Client: The target is a FeoA family protein from Hydrogenophaga: MSTASSPTCAGACPDARDTTPRTLDAWPLRTSAVLQGFAPVHDSEIRRTLHRLAELGFLPGEAVEIVARAGGRGGPIAVRVGGATFALRAHEAALLRVRELA

The starting binder is a nanobody, numbered sequentially: QVQLVESGGGLVQAGGSLRLSCTASGYTFNIIVTAWYRQAPGKERELVAAINNGGETEYADSVKGRFTISRDNTKNTVSLQMDSLKPEDTAVYYCNALQLRVSTREIYDFWGQGTQVTVSS

Folding the sequences together gives this model.
Amino acid sequence: MSTASSPTCAGACPDARDTTPRTLDAWPLRTSAVLQGFAPVHDSEIRRTLHRLAELGFLPGEAVEIVARAGGRGGPIAVRVGGATFALRAHEAALLRVRELA
Amino acid sequence: QVQLVESGGGLVQAGGSLRLSCTASGYTFNIIVTAWYRQAPGKERELVAAINNGGETEYADSVKGRFTISRDNTKNTVSLQMDSLKPEDTAVYYCNALQLRVSTREIYDFWGQGTQVTVSS
């Protein structure tokens, strides 16, 4: 059994207690993630976007991966789910909460 | 179908507190977001607070620091603790739930009948 070496912080590590949900738009390129859930709903546009993402197959438990990013932050993101690839705007990808593939 | 029942509304003096509860019944599988909305007479319905399955929350700016949304999955209940109430918080408060149907990839939207909150000055 190999043990992953992590830096040990004696109470000063800034991320030691960070449980903030991670979002797909910030996920590393070509790194698999598992869709965990959706952002809390704010308004009718966000609701419509959630409906569309569900229809495309962005469902809890699905593996997802960013396969390409255009430009910097805020640019479109090519995302693979269920064998298909879709272009999402960064703010749409941000509605998807993800975690590492175990 | 999902039925949502609100409770805990009433009349309270400014500075007081109320706790609203929303209990879901029926086919409650895969409720992904639960929210509280409110509507004062002559105004549009507005978001107050929302909570997702992971416990992440969002609040309207006007209620941040005064209201707290929480969920008890064992009772299918979402609560809104309302502290430091102001007359402008007077409204009918509605519970809303979004349910994901995985097999059809559809999200369904359900609303309760609402509960009146009145804050007197």

Consultant: All structures and binding outcomes discussed here are computed, not measured.

Client: Binder Glu106, in CDR3, has no steady target contact. Is arginine in its place likely to hurt the interaction?

Consultant: Yes, it likely does, so the starting design remains the current lead. Arg106 forms a salt bridge with target Glu55, but neighbouring binder Arg105 loses contact with target Gly57. The new pairing may come at the cost of the loop's fit.

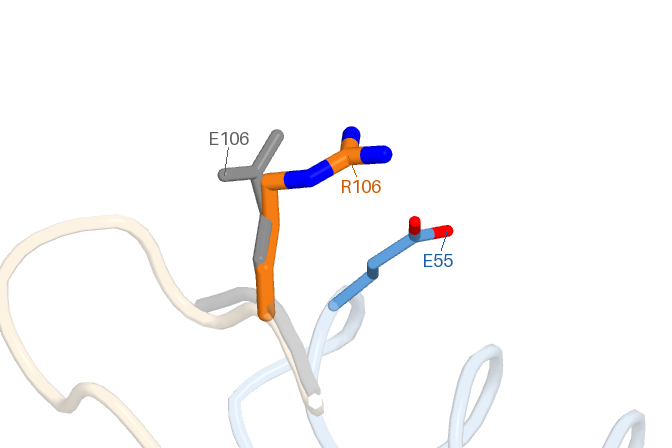
Arginine in place of binder Glu106 near target Glu55, with the old side chain gray, the new one orange and target residues blue. Here and below, any dashes link polar atoms that lie close in one sampled model; the description keeps to bonds found in a majority of the models.

Client: Binder Val33, in CDR1, rests against target Pro40. Does tyrosine in its place enhance affinity, reduce it or leave it unchanged?

Consultant: It reduces predicted affinity. The nanobody docks differently, with Tyr33 against target Pro76, Ala87 and Arg89, hydrogen-bonding to the arginine. Tyrosine may be too long for the original site.

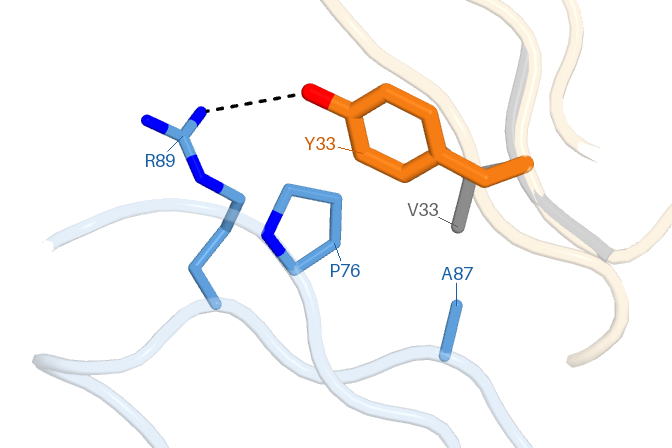
Tyrosine in place of Val33 near target Pro76, Ala87 and Arg89, with the old binder laid onto the new pose.

Client: In CDR2, binder Asn52 hydrogen-bonds to the backbone of target Phe38 and touches Pro40. Does the variant with valine there outperform the current lead?

Consultant: No, it is predicted to bind far worse, and no reliable pose emerges. Valine's side chain cannot hydrogen-bond, so it probably removes an anchor to the target's strand.

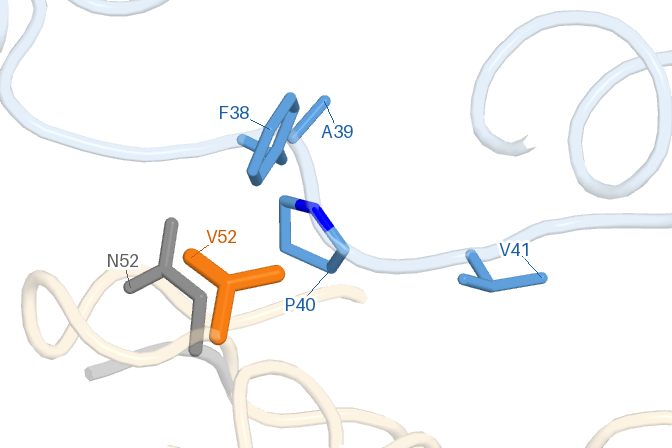
Valine in place of Asn52, laid onto the earlier pose beside target Phe38 and Pro40.

Client: Binder Ile107, in CDR3, lies against target Leu50, His51 and Ala54, with a backbone hydrogen bond to His51. Arginine in its place: keep or toss?

Consultant: Toss; predicted binding worsens sharply, leaving the docking uncertain. A long, charged side chain probably suits this largely nonpolar helix patch poorly, especially with target Arg47 nearby.

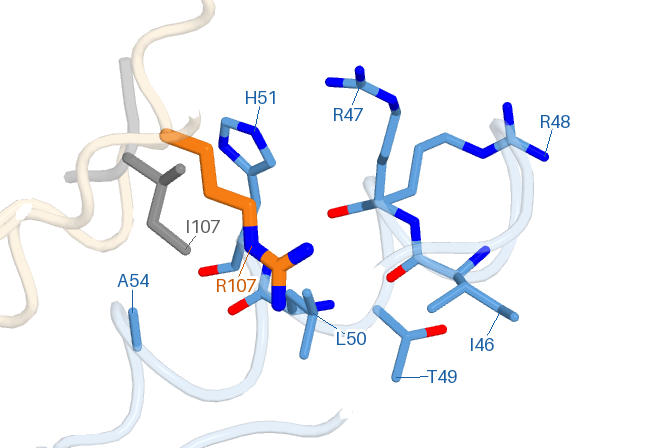
Arginine in place of Ile107, laid onto the earlier pose beside target Arg47, Leu50, His51 and Ala54.

Client: True or false: with leucine in place of Ile107 on that helix patch, the nanobody binds less well than the current lead.

Consultant: True, far less well in the prediction, with no convincing pose. Leucine is similarly hydrophobic but branches farther from the backbone, which suggests that shape matters here.

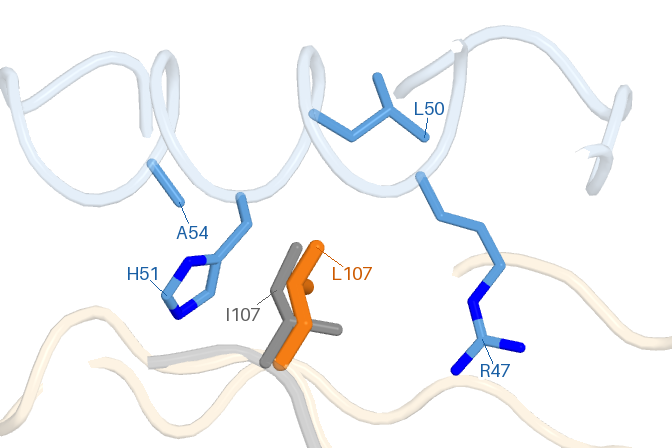
Leucine in place of Ile107 near target Arg47, Leu50, His51 and Ala54.

Client: Is histidine in place of Ile107, facing the same target residues, likely to hurt?

Consultant: Yes, a large loss is predicted, and the binder's placement is again uncertain. A flat, polar ring presumably cannot reproduce isoleucine's fit.

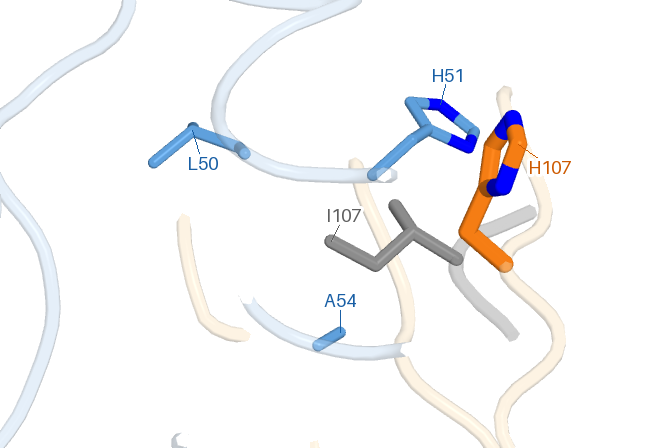
Histidine in place of Ile107, laid onto the earlier pose beside target Leu50, His51 and Ala54.

Client: Binder Glu56, in CDR2, touches target Pro21 and Pro40 and forms a salt bridge with Arg97. How would you categorise arginine in its place?

Consultant: Strongly affinity-reducing, by prediction, with no dependable pose. Reversing the charge probably turns attraction to target Arg97 into repulsion.

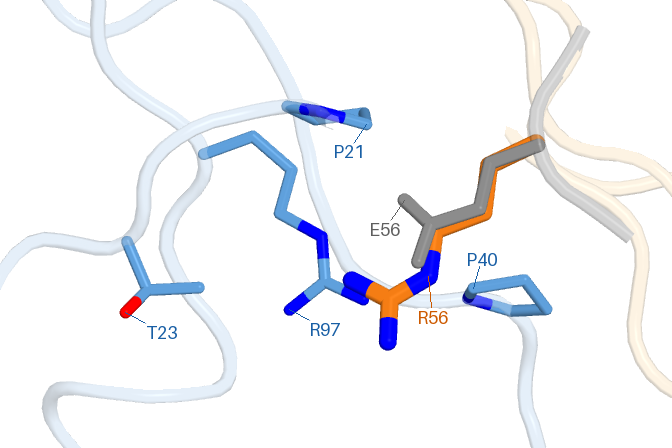
Arginine in place of Glu56, laid onto the earlier pose beside target Pro21, Pro40 and Arg97.

Client: Binder Val102, in CDR3, only grazes target Leu59. Is it correct that isoleucine in its place outperforms the current lead?

Consultant: No, predicted performance is on par, so valine stays. Ile102 also just brushes target Leu59, and the extra carbon apparently adds little.

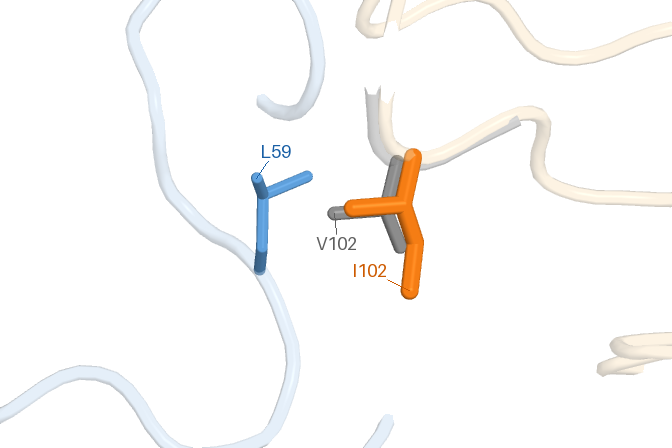
Isoleucine in place of Val102 near target Leu59.

Client: Aspartate in place of binder Glu56, the partner of target Arg97: keep or toss?

Consultant: Toss; modelled binding is far worse, and no trustworthy pose appears. Aspartate keeps the charge but is one carbon shorter, so reaching target Arg97 while lying against the prolines probably takes glutamate's length.

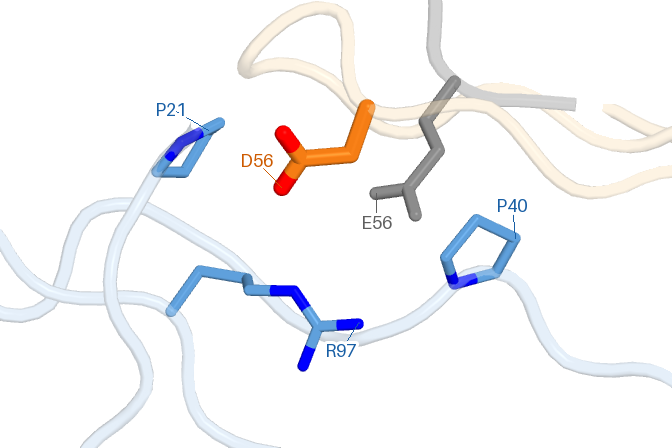
Aspartate in place of Glu56 near target Pro21, Pro40 and Arg97.

Client: Binder Gly54, in CDR2, makes no lasting target contact. True or false: valine in its place weakens binding.

Consultant: False; it is predicted to bind better and becomes the current lead. Val54 settles against target Pro21 and Gln36, while binder Asn53 gains a hydrogen bond to the Gln36 backbone. Valine seems to fill unused space and may steady the loop.

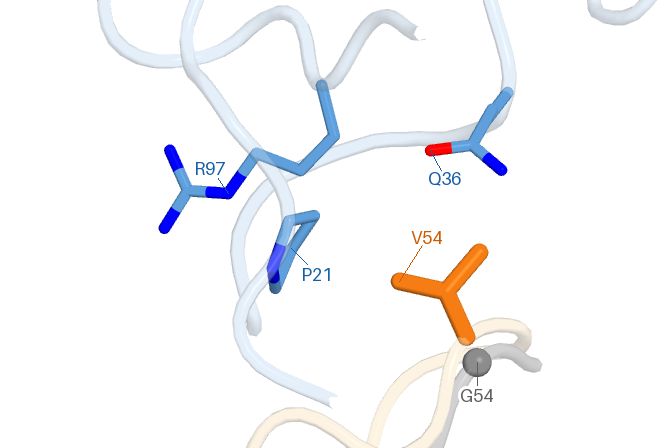
Valine in place of Gly54 near target Pro21, Gln36 and Arg97.

Client: Is arginine in place of binder Val102, with its faint contact to target Leu59, likely to hurt?

Consultant: No, it is predicted to help, and joins Val54 in the current lead. Arg102 lies along target Leu59, hydrogen-bonds to the Pro60 backbone and forms a salt bridge with Glu62. Its long, charged side chain apparently reaches partners that valine and isoleucine cannot use.

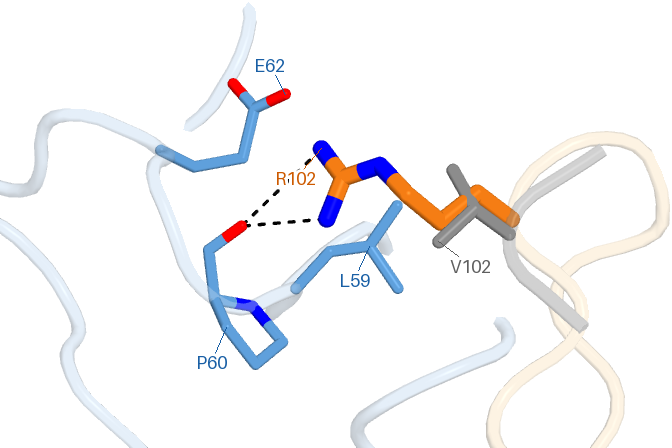
Arginine in place of Val102 near target Leu59, Pro60 and Glu62.

Client: Binder Ala50, in CDR2, now only skims target Pro40. Which category fits phenylalanine in its place?

Consultant: Affinity-reducing, by a wide predicted margin, with no reliable docking. There is probably too little room for a large ring beside the target's loop.

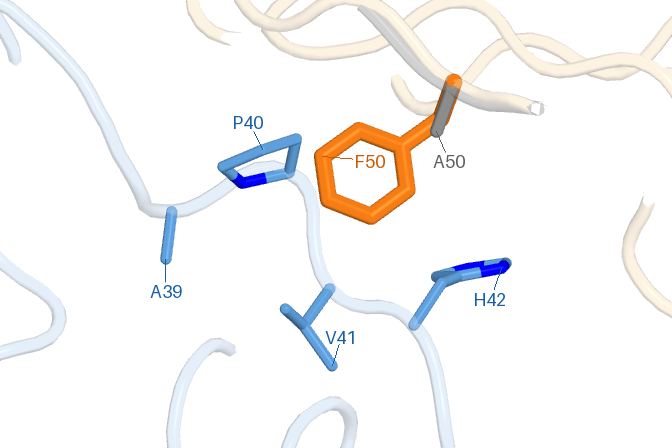
Phenylalanine in place of Ala50, laid onto the earlier pose beside target Pro40, Val41 and His42.

Client: Binder Ile107 still sits against target Leu50, His51 and Ala54. Does the variant with proline there beat the current lead?

Consultant: No, it is predicted to underperform. Of those three, Pro107 touches only His51. Binder Leu100 shifts from target Pro60 to Phe38 and Ala54, and binder Asn30 meets Pro60. Binder Arg102 and Arg105 lose hydrogen bonds to the target's backbone. Proline probably reshapes CDR3 while covering less of the helix.

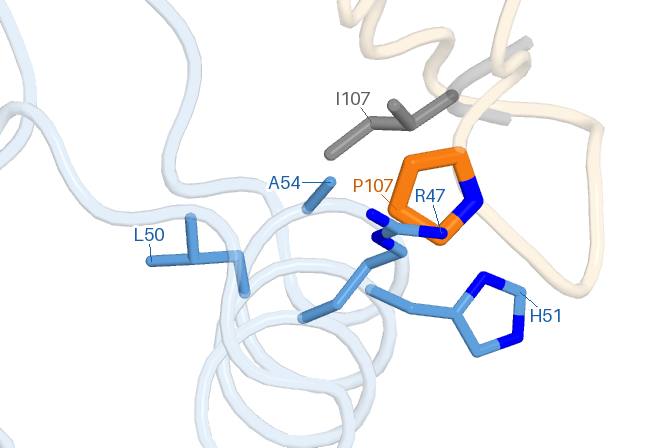
Proline in place of Ile107 near target Leu50, His51 and Ala54.

Client: Binder Ile32, in CDR1, leans on target Phe38. Threonine in its place: keep or toss?

Consultant: Toss; predicted binding worsens, although Thr32 still touches target Phe38 and binder Val33 and Ala35 gain contact with target His42. A smaller, more polar side chain is probably a poorer partner for the aromatic ring.

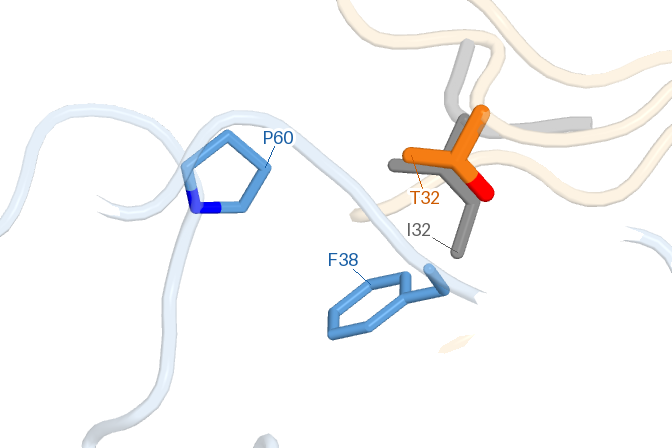
Threonine in place of Ile32 near target Phe38 and Pro60.

Client: True or false: with threonine in place of Val54, which contacts target Pro21 and Gln36, the nanobody no longer binds as well.

Consultant: True, it is expected to bind less well. Thr54 keeps both contacts, though its hydroxyl may suit them less than a methyl does. Binder Arg102 also loses its salt bridge with target Glu62, a distant change the local contacts do not explain.

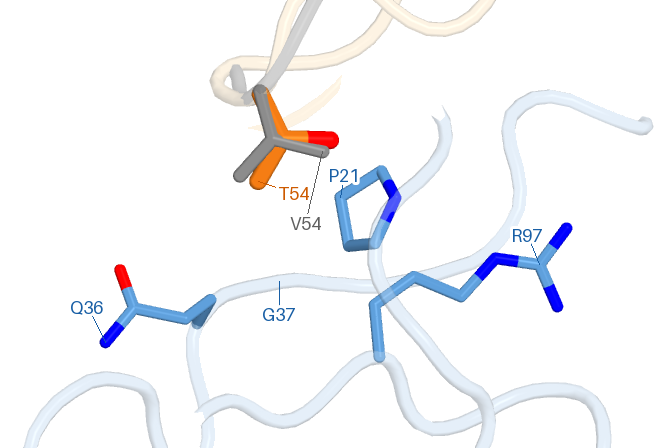
Threonine in place of Val54 near target Pro21, Gln36 and Arg97.

Client: Is glycine in place of binder Ala50, at the edge of target Pro40, likely to hurt?

Consultant: No, the predicted interaction stays about the same, and alanine is retained. Gly50 likewise hardly reaches Pro40. Binder Val33 gains contact with target His42, while binder Glu56 stops packing against target Arg97. This position seems mainly to need a small residue.

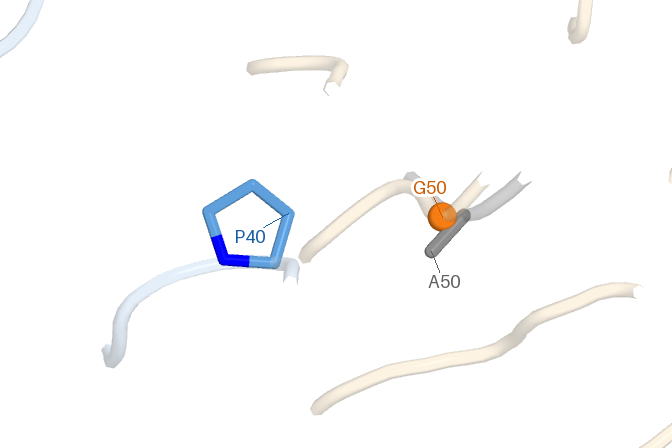
Glycine in place of Ala50 near target Pro40.

Client: How would you categorise histidine in place of binder Val33, which rests on target Pro40?

Consultant: Affinity-enhancing, by prediction, so it enters the current lead. His33 keeps the Pro40 contact, adds target Val41 and hydrogen-bonds to that residue's backbone. Its compact, polar ring seems to fit where the longer tyrosine does not.

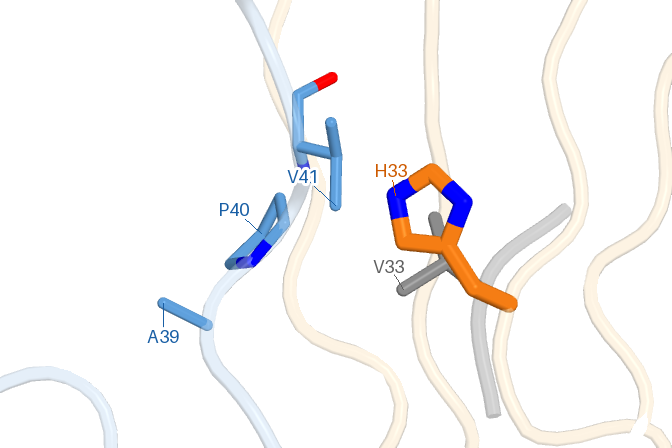
Histidine in place of Val33 near target Ala39, Pro40 and Val41.

Client: Binder Leu100, in CDR3, contacts target Leu59 and Pro60. Does isoleucine in its place outperform the current lead?

Consultant: No, the two are on par in the prediction, so leucine stays. Ile100 keeps both contacts and adds target Phe38, suggesting that this nonpolar patch accepts either shape.

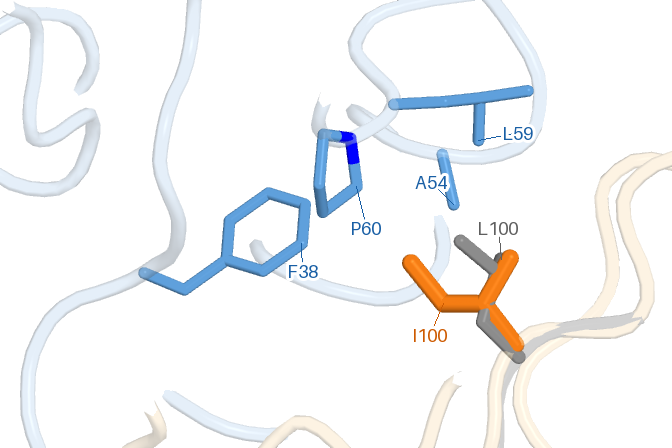
Isoleucine in place of Leu100 near target Phe38, Leu59 and Pro60.

Client: Which design is best overall?

Consultant: The one with histidine in place of Val33, valine in place of Gly54 and arginine in place of Val102. It is predicted to bind far better than the start, with a confidently modelled interface.

Its sequence is: QVQLVESGGGLVQAGGSLRLSCTASGYTFNIIHTAWYRQAPGKERELVAAINNVGETEYADSVKGRFTISRDNTKNTVSLQMDSLKPEDTAVYYCNALQLRRSTREIYDFWGQGTQVTVSS

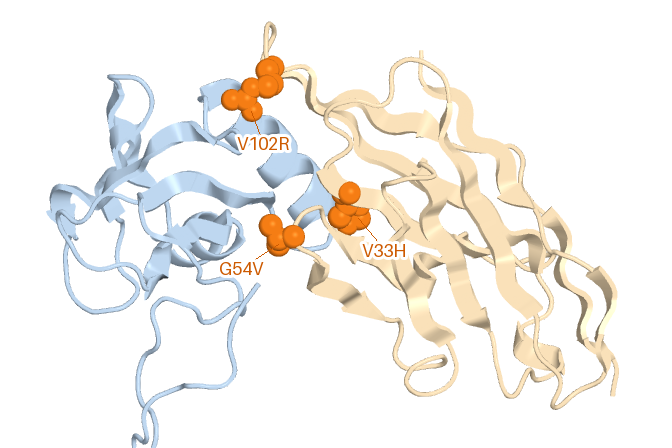
The whole final complex, target pale blue and binder pale orange, with side chains that differ from the start as orange spheres.

Client: What does this target want from a binder?

Consultant: The predictions favor keeping three binder anchors: Asn52 for the backbone of target Phe38, Glu56 with the charge and reach for target Arg97, and Ile107 with its particular shape for the target's helix at Leu50, His51 and Ala54.

Around them, they favor nonpolar side chains at binder positions 32, 54 and 100, a small residue at 50, histidine at 33 for the backbone of target Val41, and arginine at 102 for target Glu62. Binder Tyr37 and Asp109 also engage target Arg47 in the model, though neither is varied here.

They disfavor bulk at binder position 50, tyrosine at 33, threonine at 32 or 54, and arginine at 106. Even conservative substitutions at 56 and 107 bring large predicted losses, whereas the gains come from positions with little or modest target contact, given a side chain that complements the nearby surface.